# Mutating a minibinder against an archaeal type-4 uracil-DNA glycosylase

The target was a type-4 uracil-DNA glycosylase from Archaea.

Target sequence: MDSLYDASNDSISKVVEEVKACRRCRLAEYRSNAVPGEGAYNSKIMFIGEAPGRTEDTLARPFVGSAGKVLDNALARAGIDRASVYITNIVKCRPPMNRRPMKDEINSCMPYLMREIMLVNPKIICLLGRTAHDTLLKGSFREHMSRYVKRDGRLFFTTYHPAYVIYNNKLKEIFIRDIISIKKMVDAMNNNDND

Starting binder sequence: MKVSLEEMIRAYERIVAEEAPDLEEEFRRFVERFREEVEREAGKSSPEDERESLRHQVRLFLGEEQEAAEERFRRFLRGEW

Predicted complex (target, then binder):
Amino acid sequence: MDSLYDASNDSISKVVEEVKACRRCRLAEYRSNAVPGEGAYNSKIMFIGEAPGRTEDTLARPFVGSAGKVLDNALARAGIDRASVYITNIVKCRPPMNRRPMKDEINSCMPYLMREIMLVNPKIICLLGRTAHDTLLKGSFREHMSRYVKRDGRLFFTTYHPAYVIYNNKLKEIFIRDIISIKKMVDAMNNNDND
Amino acid sequence: MKVSLEEMIRAYERIVAEEAPDLEEEFRRFVERFREEVEREAGKSSPEDERESLRHQVRLFLGEEQEAAEERFRRFLRGEW
């Protein structure tokens, strides 16, 4: 997944169209719409959640329900324009009853996420919750919480899934602080980078 | 030896009352919304999907107390409480 991939023959637009038509796993039989990732294709920050919920499934957009409102508030508090980041999920289709995606569902959908990461090539990948963390990193979710981890030449940051935050005001401020930390880190990286 | 969705709900209600009592009212409202979702999805999801959804969403609801509640729930499934 791997040294043979050639980004010059691929694009986020191709990934989006493939996701919209995808029937690679059983989730295609339950969804109303597939939910491709969205945002700026040259984003410096990518957010990866678990799976679409009901609102996302209906509107075919990631993070537009109640968890999405938590993310939007944190982005606004950090001075980050939502349109300037890339937002996606581990799986692109809603699991029935919003259950956790199964391992085989994740494995079937993972090639899309790998292409999104390679094509967007973000400076920071923010993992929203345990499913995203455990899919992309080895090690302890608890030890990695609110911390940066460098892996395979990429910088990861793990925080709570916004759905987790909804019912706990203490976690809301921690979540906002975490997103502000990402903004500060990206700004520091940009100031040192002449691209 | 699978438990019913209602048995799981009752077990979680007991666990919340004992481990996280300040969340008890919010958990009751969560259960009401979860039951509405089960009715809305009737005929579309399996009982297994419903049980897995409850486990997943309760873990999201409980947050930092997830490990203790999960261990107590595993004991419930084994008949050990």

Binding was never measured; all structures and outcomes here were predicted computationally.

## Glu52→Lys + Leu60→Val + Phe61→Asp

Glu52→Lys + Leu60→Val + Phe61→Asp was predicted to be strongly deleterious relative to the starting design. In the binder's third helix, Glu52 had rested against target Arg99, Leu60 against target Tyr164, and Phe61 against target Tyr167. The mutant could not be placed reliably. Like charges near Arg99 and poorer hydrophobic cover for the tyrosines were both plausible causes.

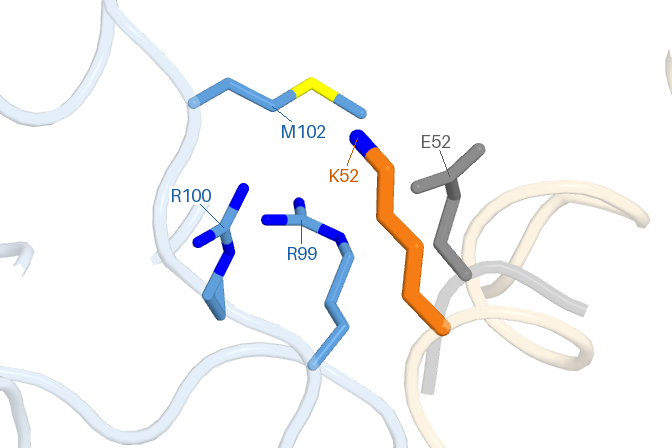
Glu52→Lys, with the old side chain in gray, the new one in orange, and target Arg99, Arg100 and Met102 in blue. Dashes in these pictures mark polar contacts in a single prediction; the text follows the consensus of the predictions, so the two can differ.

## Gln66→Asn

Gln66→Asn was predicted to be beneficial and gave the best design so far. Neither amide held a steady target contact from this loop position. Nearby, however, binder Glu64 gained packing and backbone hydrogen bonds with target Arg130, while binder Glu52 loosened from target Arg99. The shorter side chain may have helped indirectly, by changing how the loop settled.

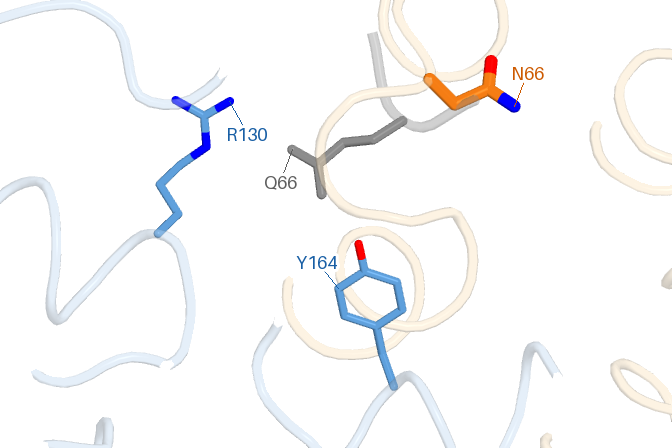
Gln66→Asn, shown with target Arg130 and Tyr164.

## Glu26→Asn + Glu52→Ala

Adding Glu26→Asn + Glu52→Ala was predicted to be beneficial, and both mutations were kept. In the second helix, Glu26 had only grazed target Tyr167, whereas Asn26 packed against it and hydrogen-bonded to its backbone. Ala52 turned a marginal contact with target Arg99 into packing. Smaller, uncharged side chains may have fitted more closely, though neither mutation was tested alone.

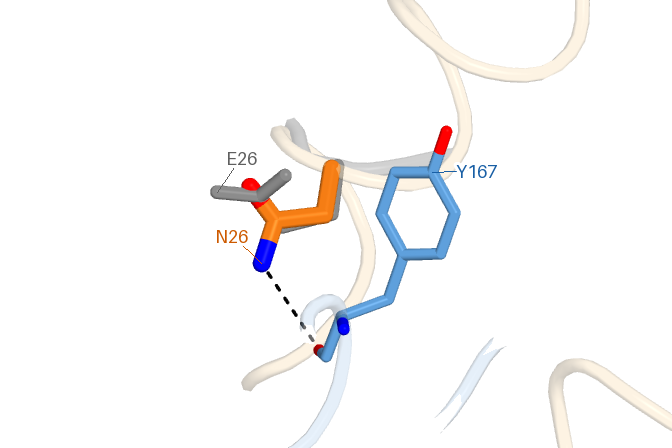
Glu26→Asn beside target Tyr167.

## Lys44→Glu + Arg59→His + Glu64→Asp

Against the best design so far, Lys44→Glu + Arg59→His + Glu64→Asp was predicted to be strongly deleterious and was dropped. Loop position 44 lost its faint contact with target Tyr30. His59 traded a like-charge approach to target Arg100 for a hydrogen bond to target Arg130. Asp64 formed a salt bridge with Arg130 but gave up the backbone hydrogen bonds there, making one to target Arg142 instead.

Elsewhere, binder Glu37 lost its salt bridge to target Arg54, and binder Glu65 left target Phe141 and Arg142. The losses apparently outweighed the new polar contacts.

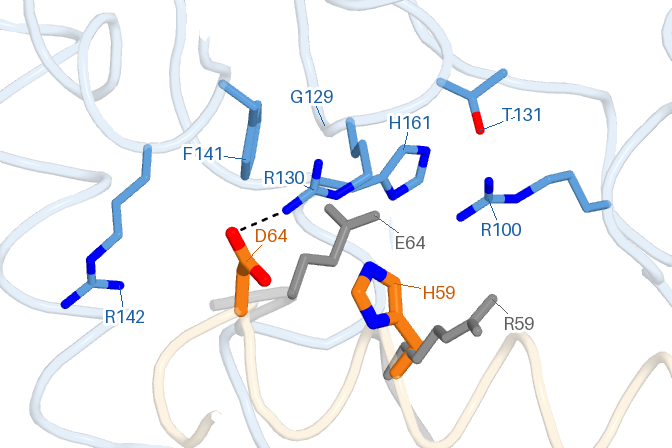
Glu64→Asp and Arg59→His among target residues including Arg100, Arg130, Phe141 and Arg142.

## Leu23→Phe + Asp49→Ser + Leu60→Thr

Leu23→Phe + Asp49→Ser + Leu60→Thr was rejected, as it was predicted to be highly deleterious. No trustworthy binding pose emerged. Before the change, Leu23 had touched target Asn168, Asp49 had packed against target Pro96 and paired with Arg99, and Leu60 had met target Tyr164. Added bulk at 23, lost charge at 49 or a smaller, polar residue at 60 could each have contributed.

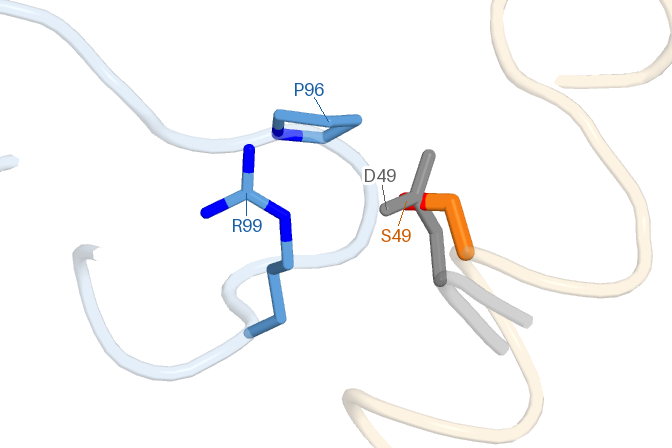
Asp49→Ser laid onto the earlier design's pose, with target Pro96 and Arg99.

## Arg33→Glu + Glu37→Gln + Ser53→Gly

Arg33→Glu + Glu37→Gln + Ser53→Gly was predicted to be beneficial, and all three were carried forward. In the second helix, Glu33 hydrogen-bonded to target Tyr167, which arginine had only brushed. Gln37 gave up salt bridges to target Arg54 and Arg94, but stayed against target Met97 and hydrogen-bonded to Asn98.

In the third helix, Gly53 lost serine's packing and its hydrogen bond to the Met97 backbone, while binder Glu41 picked up a bond to that backbone. Well-placed hydrogen bonds may have mattered more here than the salt bridges, although no single mutation could be credited.

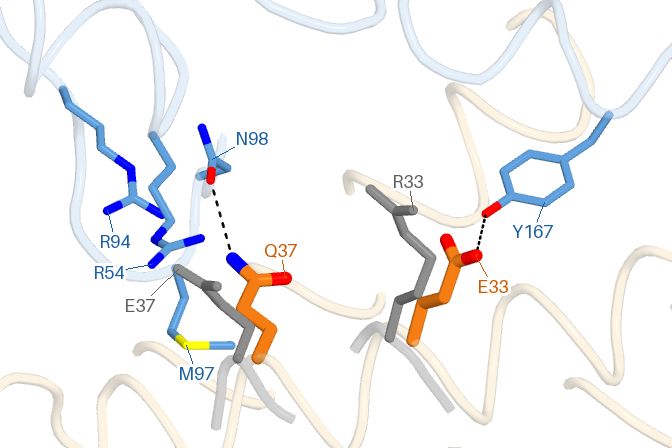
Glu37→Gln and Arg33→Glu with target Arg54, Arg94, Met97, Asn98 and Tyr167.

## Lys44→Ile + Gly53→Asp + Gly63→Trp

A strongly deleterious effect was predicted for Lys44→Ile + Gly53→Asp + Gly63→Trp, which was discarded. The original residues had only skimmed the target: Lys44 at Tyr30, Gly53 at Met97 and Arg99, and the loop's Gly63 at Phe141, Tyr160 and Leu171. The mutant had no dependable pose. Perhaps the glycine sites lacked room for these side chains, or the loop needed glycine's flexibility.

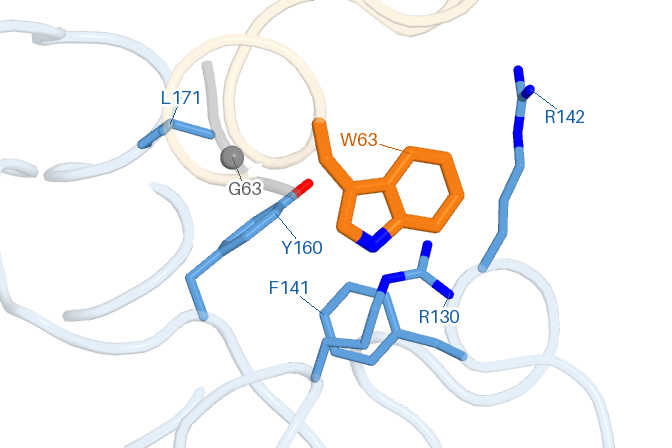
Gly63→Trp laid onto the earlier design's pose, with target Arg130, Phe141, Arg142, Tyr160 and Leu171.

## His56→Tyr + Leu62→Met

His56→Tyr + Leu62→Met, both in the third helix, was predicted to be severely deleterious and was not kept. Tyr56 retained histidine's hydrogen bond to target Glu50 and its packing against target Glu50, Arg99 and Arg100, adding a bond to Thr131. Position 62 swapped a glancing contact with target Leu171 for one with Tyr164. The binder shifted as a whole, possibly to accommodate the larger ring.

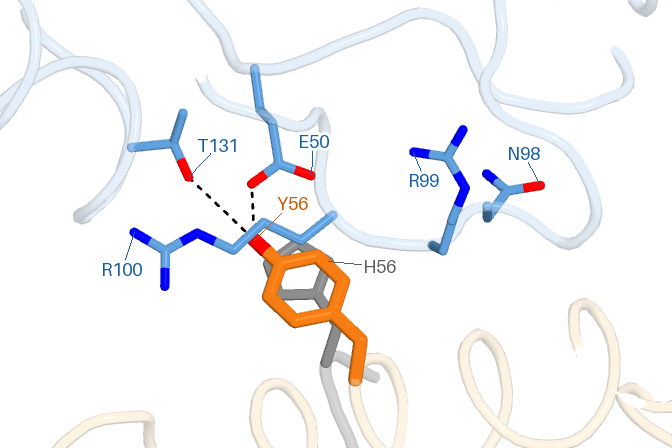
His56→Tyr with target Glu50, Asn98, Arg99, Arg100 and Thr131.

## Arg59→Pro

Arg59→Pro was predicted to be strongly deleterious, so arginine stayed. The mutation removed a positive charge near target Arg100, but proline made no steady contact. Binder Glu64 gained a salt bridge to target Arg130 and lost its bond to that residue's backbone. Proline lacks the backbone NH that a helix relies on, so it probably disturbed the third helix and the following loop.

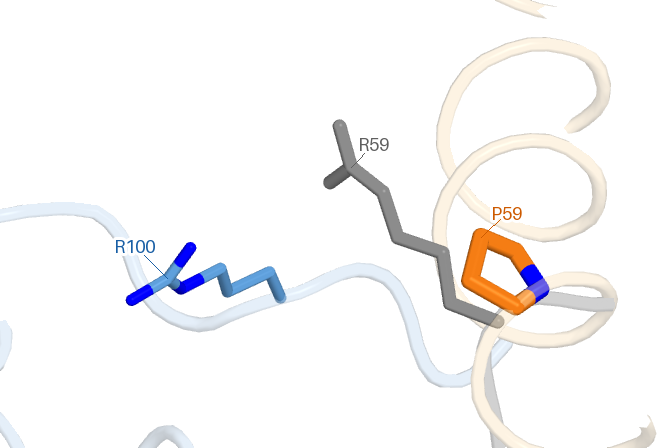
Arg59→Pro beside target Arg100.

## Phe30→Asp + Glu41→Met + Gln57→Leu

The design carrying Phe30→Asp + Glu41→Met + Gln57→Leu was predicted to be highly deleterious and was set aside. Asp30 lost the aromatic packing against target Tyr164. Met41 lay against target Tyr30 and Met97, but could not replace glutamate's salt bridge to target Arg94 or its bond to the Met97 backbone. Leu57 lost glutamine's hydrogen bonds to that backbone and to Tyr164. Although Met97 has a greasy side chain, its backbone seemed to need polar partners.

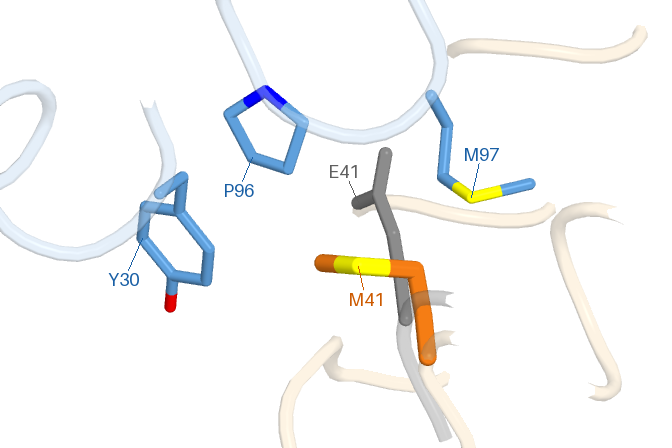
Glu41→Met with target Tyr30, Pro96 and Met97, the old binder laid onto the new pose.

## Glu64→Asp

On its own, Glu64→Asp was predicted to be deleterious and was not adopted. Aspartate still packed against target Arg130 and Phe141, kept the hydrogen bond made by its own backbone, and avoided the like charge of target Glu50. It lost the bond to the backbone of Arg130, suggesting that glutamate's extra methylene supplied useful reach.

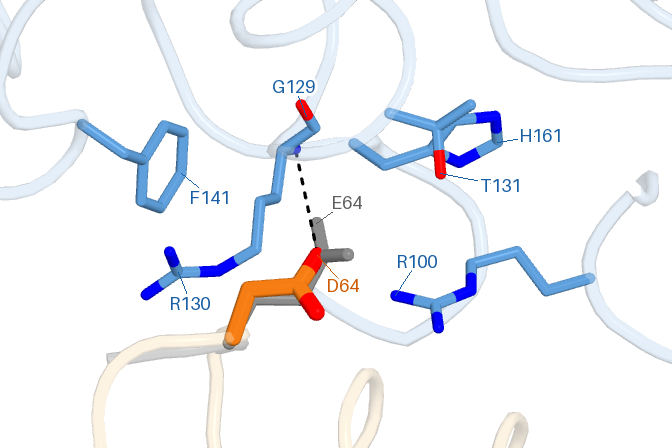
Glu64→Asp with target residues including Gly129, Arg130, Thr131 and Phe141.

## Asp22→Ser + Glu33→Asp

Asp22→Ser + Glu33→Asp was predicted to be neutral, leaving the best design so far unchanged. Position 22 had no steady target contact in either form, and Asp33 preserved the hydrogen bond to target Tyr167. Binder Glu41 lost its bond to the backbone of target Met97, which suggested that this particular bond was dispensable.

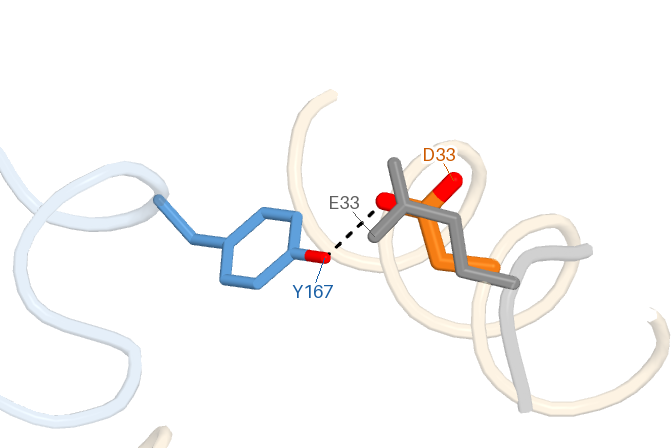
Glu33→Asp beside target Tyr167.

## Glu64→Pro + Glu65→Asp

The loop mutations Glu64→Pro + Glu65→Asp were predicted to be deleterious and were dropped. Pro64 left target Arg130 and Phe141 for Tyr160, Tyr164 and Leu171, with a backbone hydrogen bond to target Arg142. Asp65 gave up packing against target Phe141 and Tyr160, and a hydrogen bond to the latter, for a salt bridge with target Lys170. Binder Asn26 also stopped packing against target Tyr167. The loop's new partners apparently did not make up for these losses.

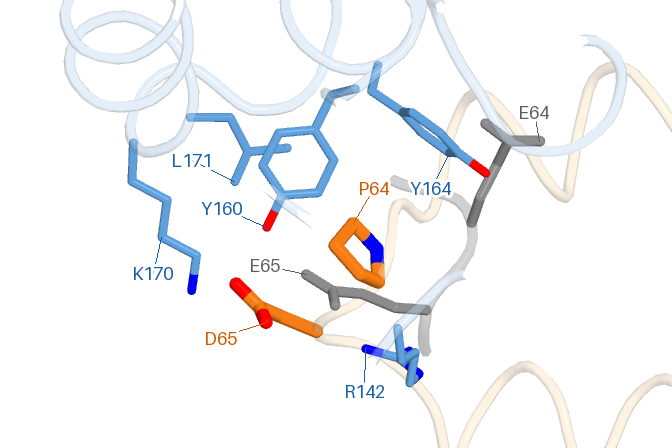
Glu64→Pro and Glu65→Asp with target Arg142, Tyr160, Tyr164, Lys170 and Leu171, the old binder laid onto the new pose.

## Glu50→Leu + His56→Tyr

Glu50→Leu + His56→Tyr was predicted to be strongly deleterious and went no further. Binder position 50 stayed against target Met97, and Tyr56 kept histidine's partners, including the target's own Glu50. Despite some new polar contacts in the loop, binder Asn26, Gln37 and Ser45 lost interactions with target Tyr167, Asn98 and Met97, respectively. Tyrosine at 56 had now appeared in two poor designs, making it a suspect, though it was never isolated.

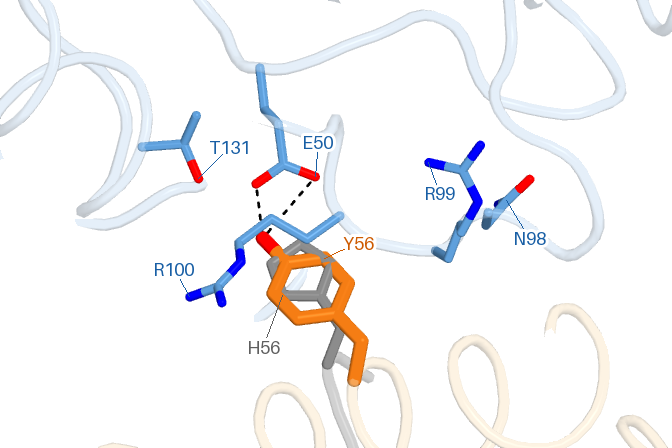
His56→Tyr amid target Glu50, Asn98, Arg99, Arg100 and Thr131.

## Glu50→Tyr + Phe61→Tyr + Glu64→Asp

Together, Glu50→Tyr + Phe61→Tyr + Glu64→Asp were predicted to be severely deleterious, and none was retained. Tyr50 still touched target Met97, while Tyr61 kept target Tyr167 but lost Tyr164. Asp64 exchanged the backbone hydrogen bonds with target Arg130 for a salt bridge. Because Glu64→Asp alone had cost less, one or both tyrosines probably added to the damage.

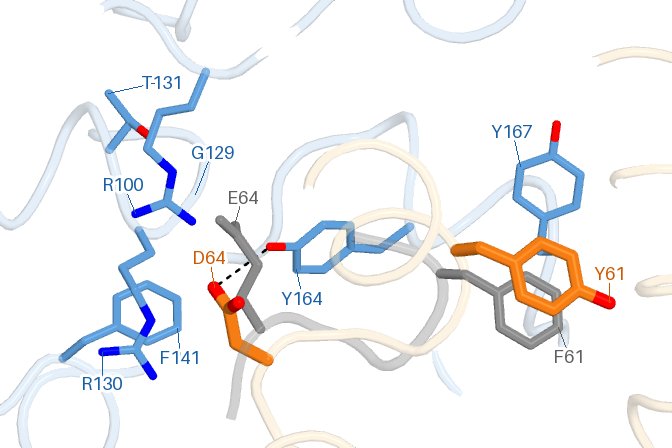
Glu64→Asp and Phe61→Tyr with target residues including Arg130, Phe141, Tyr164 and Tyr167.

## Glu33→His

A neutral effect was predicted for Glu33→His, so glutamate remained. Histidine maintained the hydrogen bond to target Tyr167 and added packing against it. With glutamate, aspartate and histidine faring alike, hydrogen bonding seemed more relevant here than negative charge.

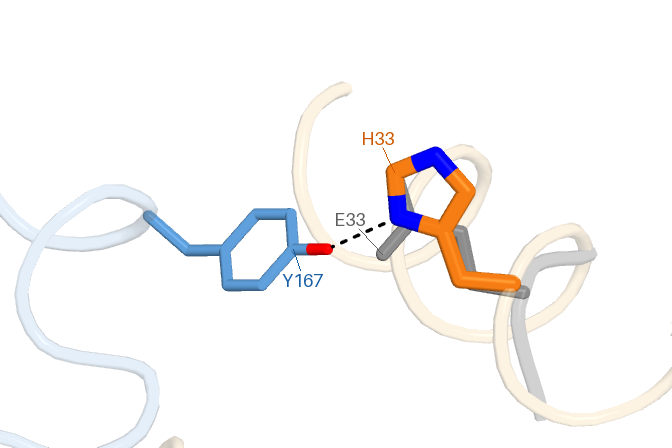
Glu33→His beside target Tyr167.

## Glu33→Ala + Glu65→Arg

Glu33→Ala + Glu65→Arg was predicted to be highly deleterious and was rejected. Ala33 could not hydrogen-bond to target Tyr167, and Arg65 lost hold of target Phe141 and Tyr160. The binder moved, and its Asn26, His56 and Glu64 lost interactions too. The missing hydrogen bond, a charge reversal near an arginine-bearing surface, or both may have been responsible.

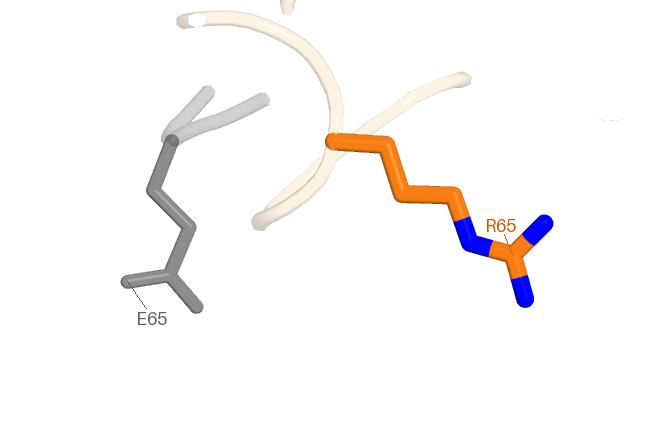
Glu65→Arg with the old binder laid onto the new pose and no target residue near enough to draw.

## His56→Ser

His56→Ser was predicted to be deleterious, and histidine was kept. Serine still touched target Arg99 and Arg100 and hydrogen-bonded to the latter's backbone, but no longer reached target Glu50. Binder Asn26 and Leu60 also lost packing against target Tyr167 and Tyr164. Histidine may have been a good intermediate size, longer than serine and less bulky than tyrosine.

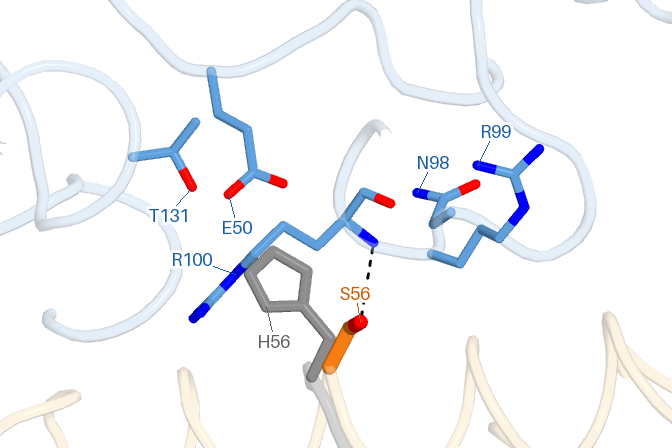
His56→Ser with target Glu50, Asn98, Arg99, Arg100 and Thr131.

## The final design and what the predictions favored

The best design overall carried Glu26→Asn + Arg33→Glu + Glu37→Gln + Glu52→Ala + Ser53→Gly + Gln66→Asn. This combination was predicted to be strongly beneficial relative to the start, with a confidently modelled interface.

Final binder sequence: MKVSLEEMIRAYERIVAEEAPDLEENFRRFVEEFREQVEREAGKSSPEDERAGLRHQVRLFLGEENEAAEERFRRFLRGEW

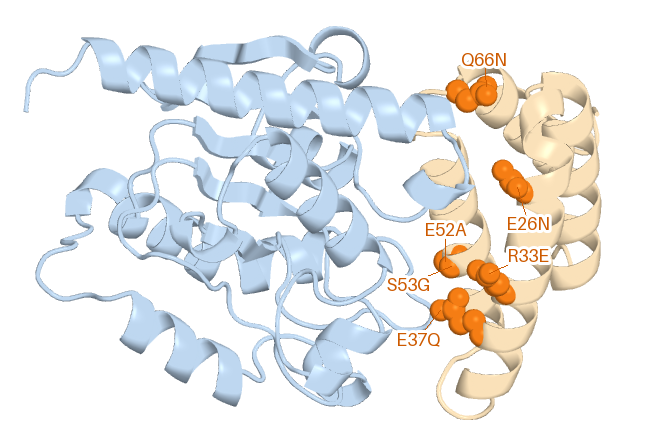
The final complex, with the target in pale blue, the binder in pale orange, and side chains that differ from the start as orange spheres.

The predictions favored surrounding target Met97 with both packing and polar groups. Binder Phe34, Gln37 and Glu41 lay against it, and Gln57 bonded to its backbone. Binder Glu41 and Asp49 paired with target Arg94 and Arg99, while small residues suited positions 52 and 53. Histidine was preferred at 56, spanning target Glu50, Arg99 and Arg100.

At target Tyr164 and Tyr167, the favored arrangement was a hydrophobic patch of binder Phe30, Leu60 and Phe61, edged by Asn26 and a hydrogen-bonding glutamate, aspartate or histidine at 33. In the binder's loop, it was Glu64 reaching the backbone of target Arg130, Glu65 against target Phe141 and Tyr160, and Asn66 probably helping indirectly.

The clearest things to avoid were proline at binder position 59, serine at 56 and aspartate at 64. Combined mutations also argued, less directly, against tyrosine at 56, polar replacements in the hydrophobic patch, leucine at 57, larger residues at 53 and 63, and arginine at 65. New salt bridges were no guarantee of improvement, and repeatedly appeared in poorer designs that had lost hydrogen bonds to the target's backbone.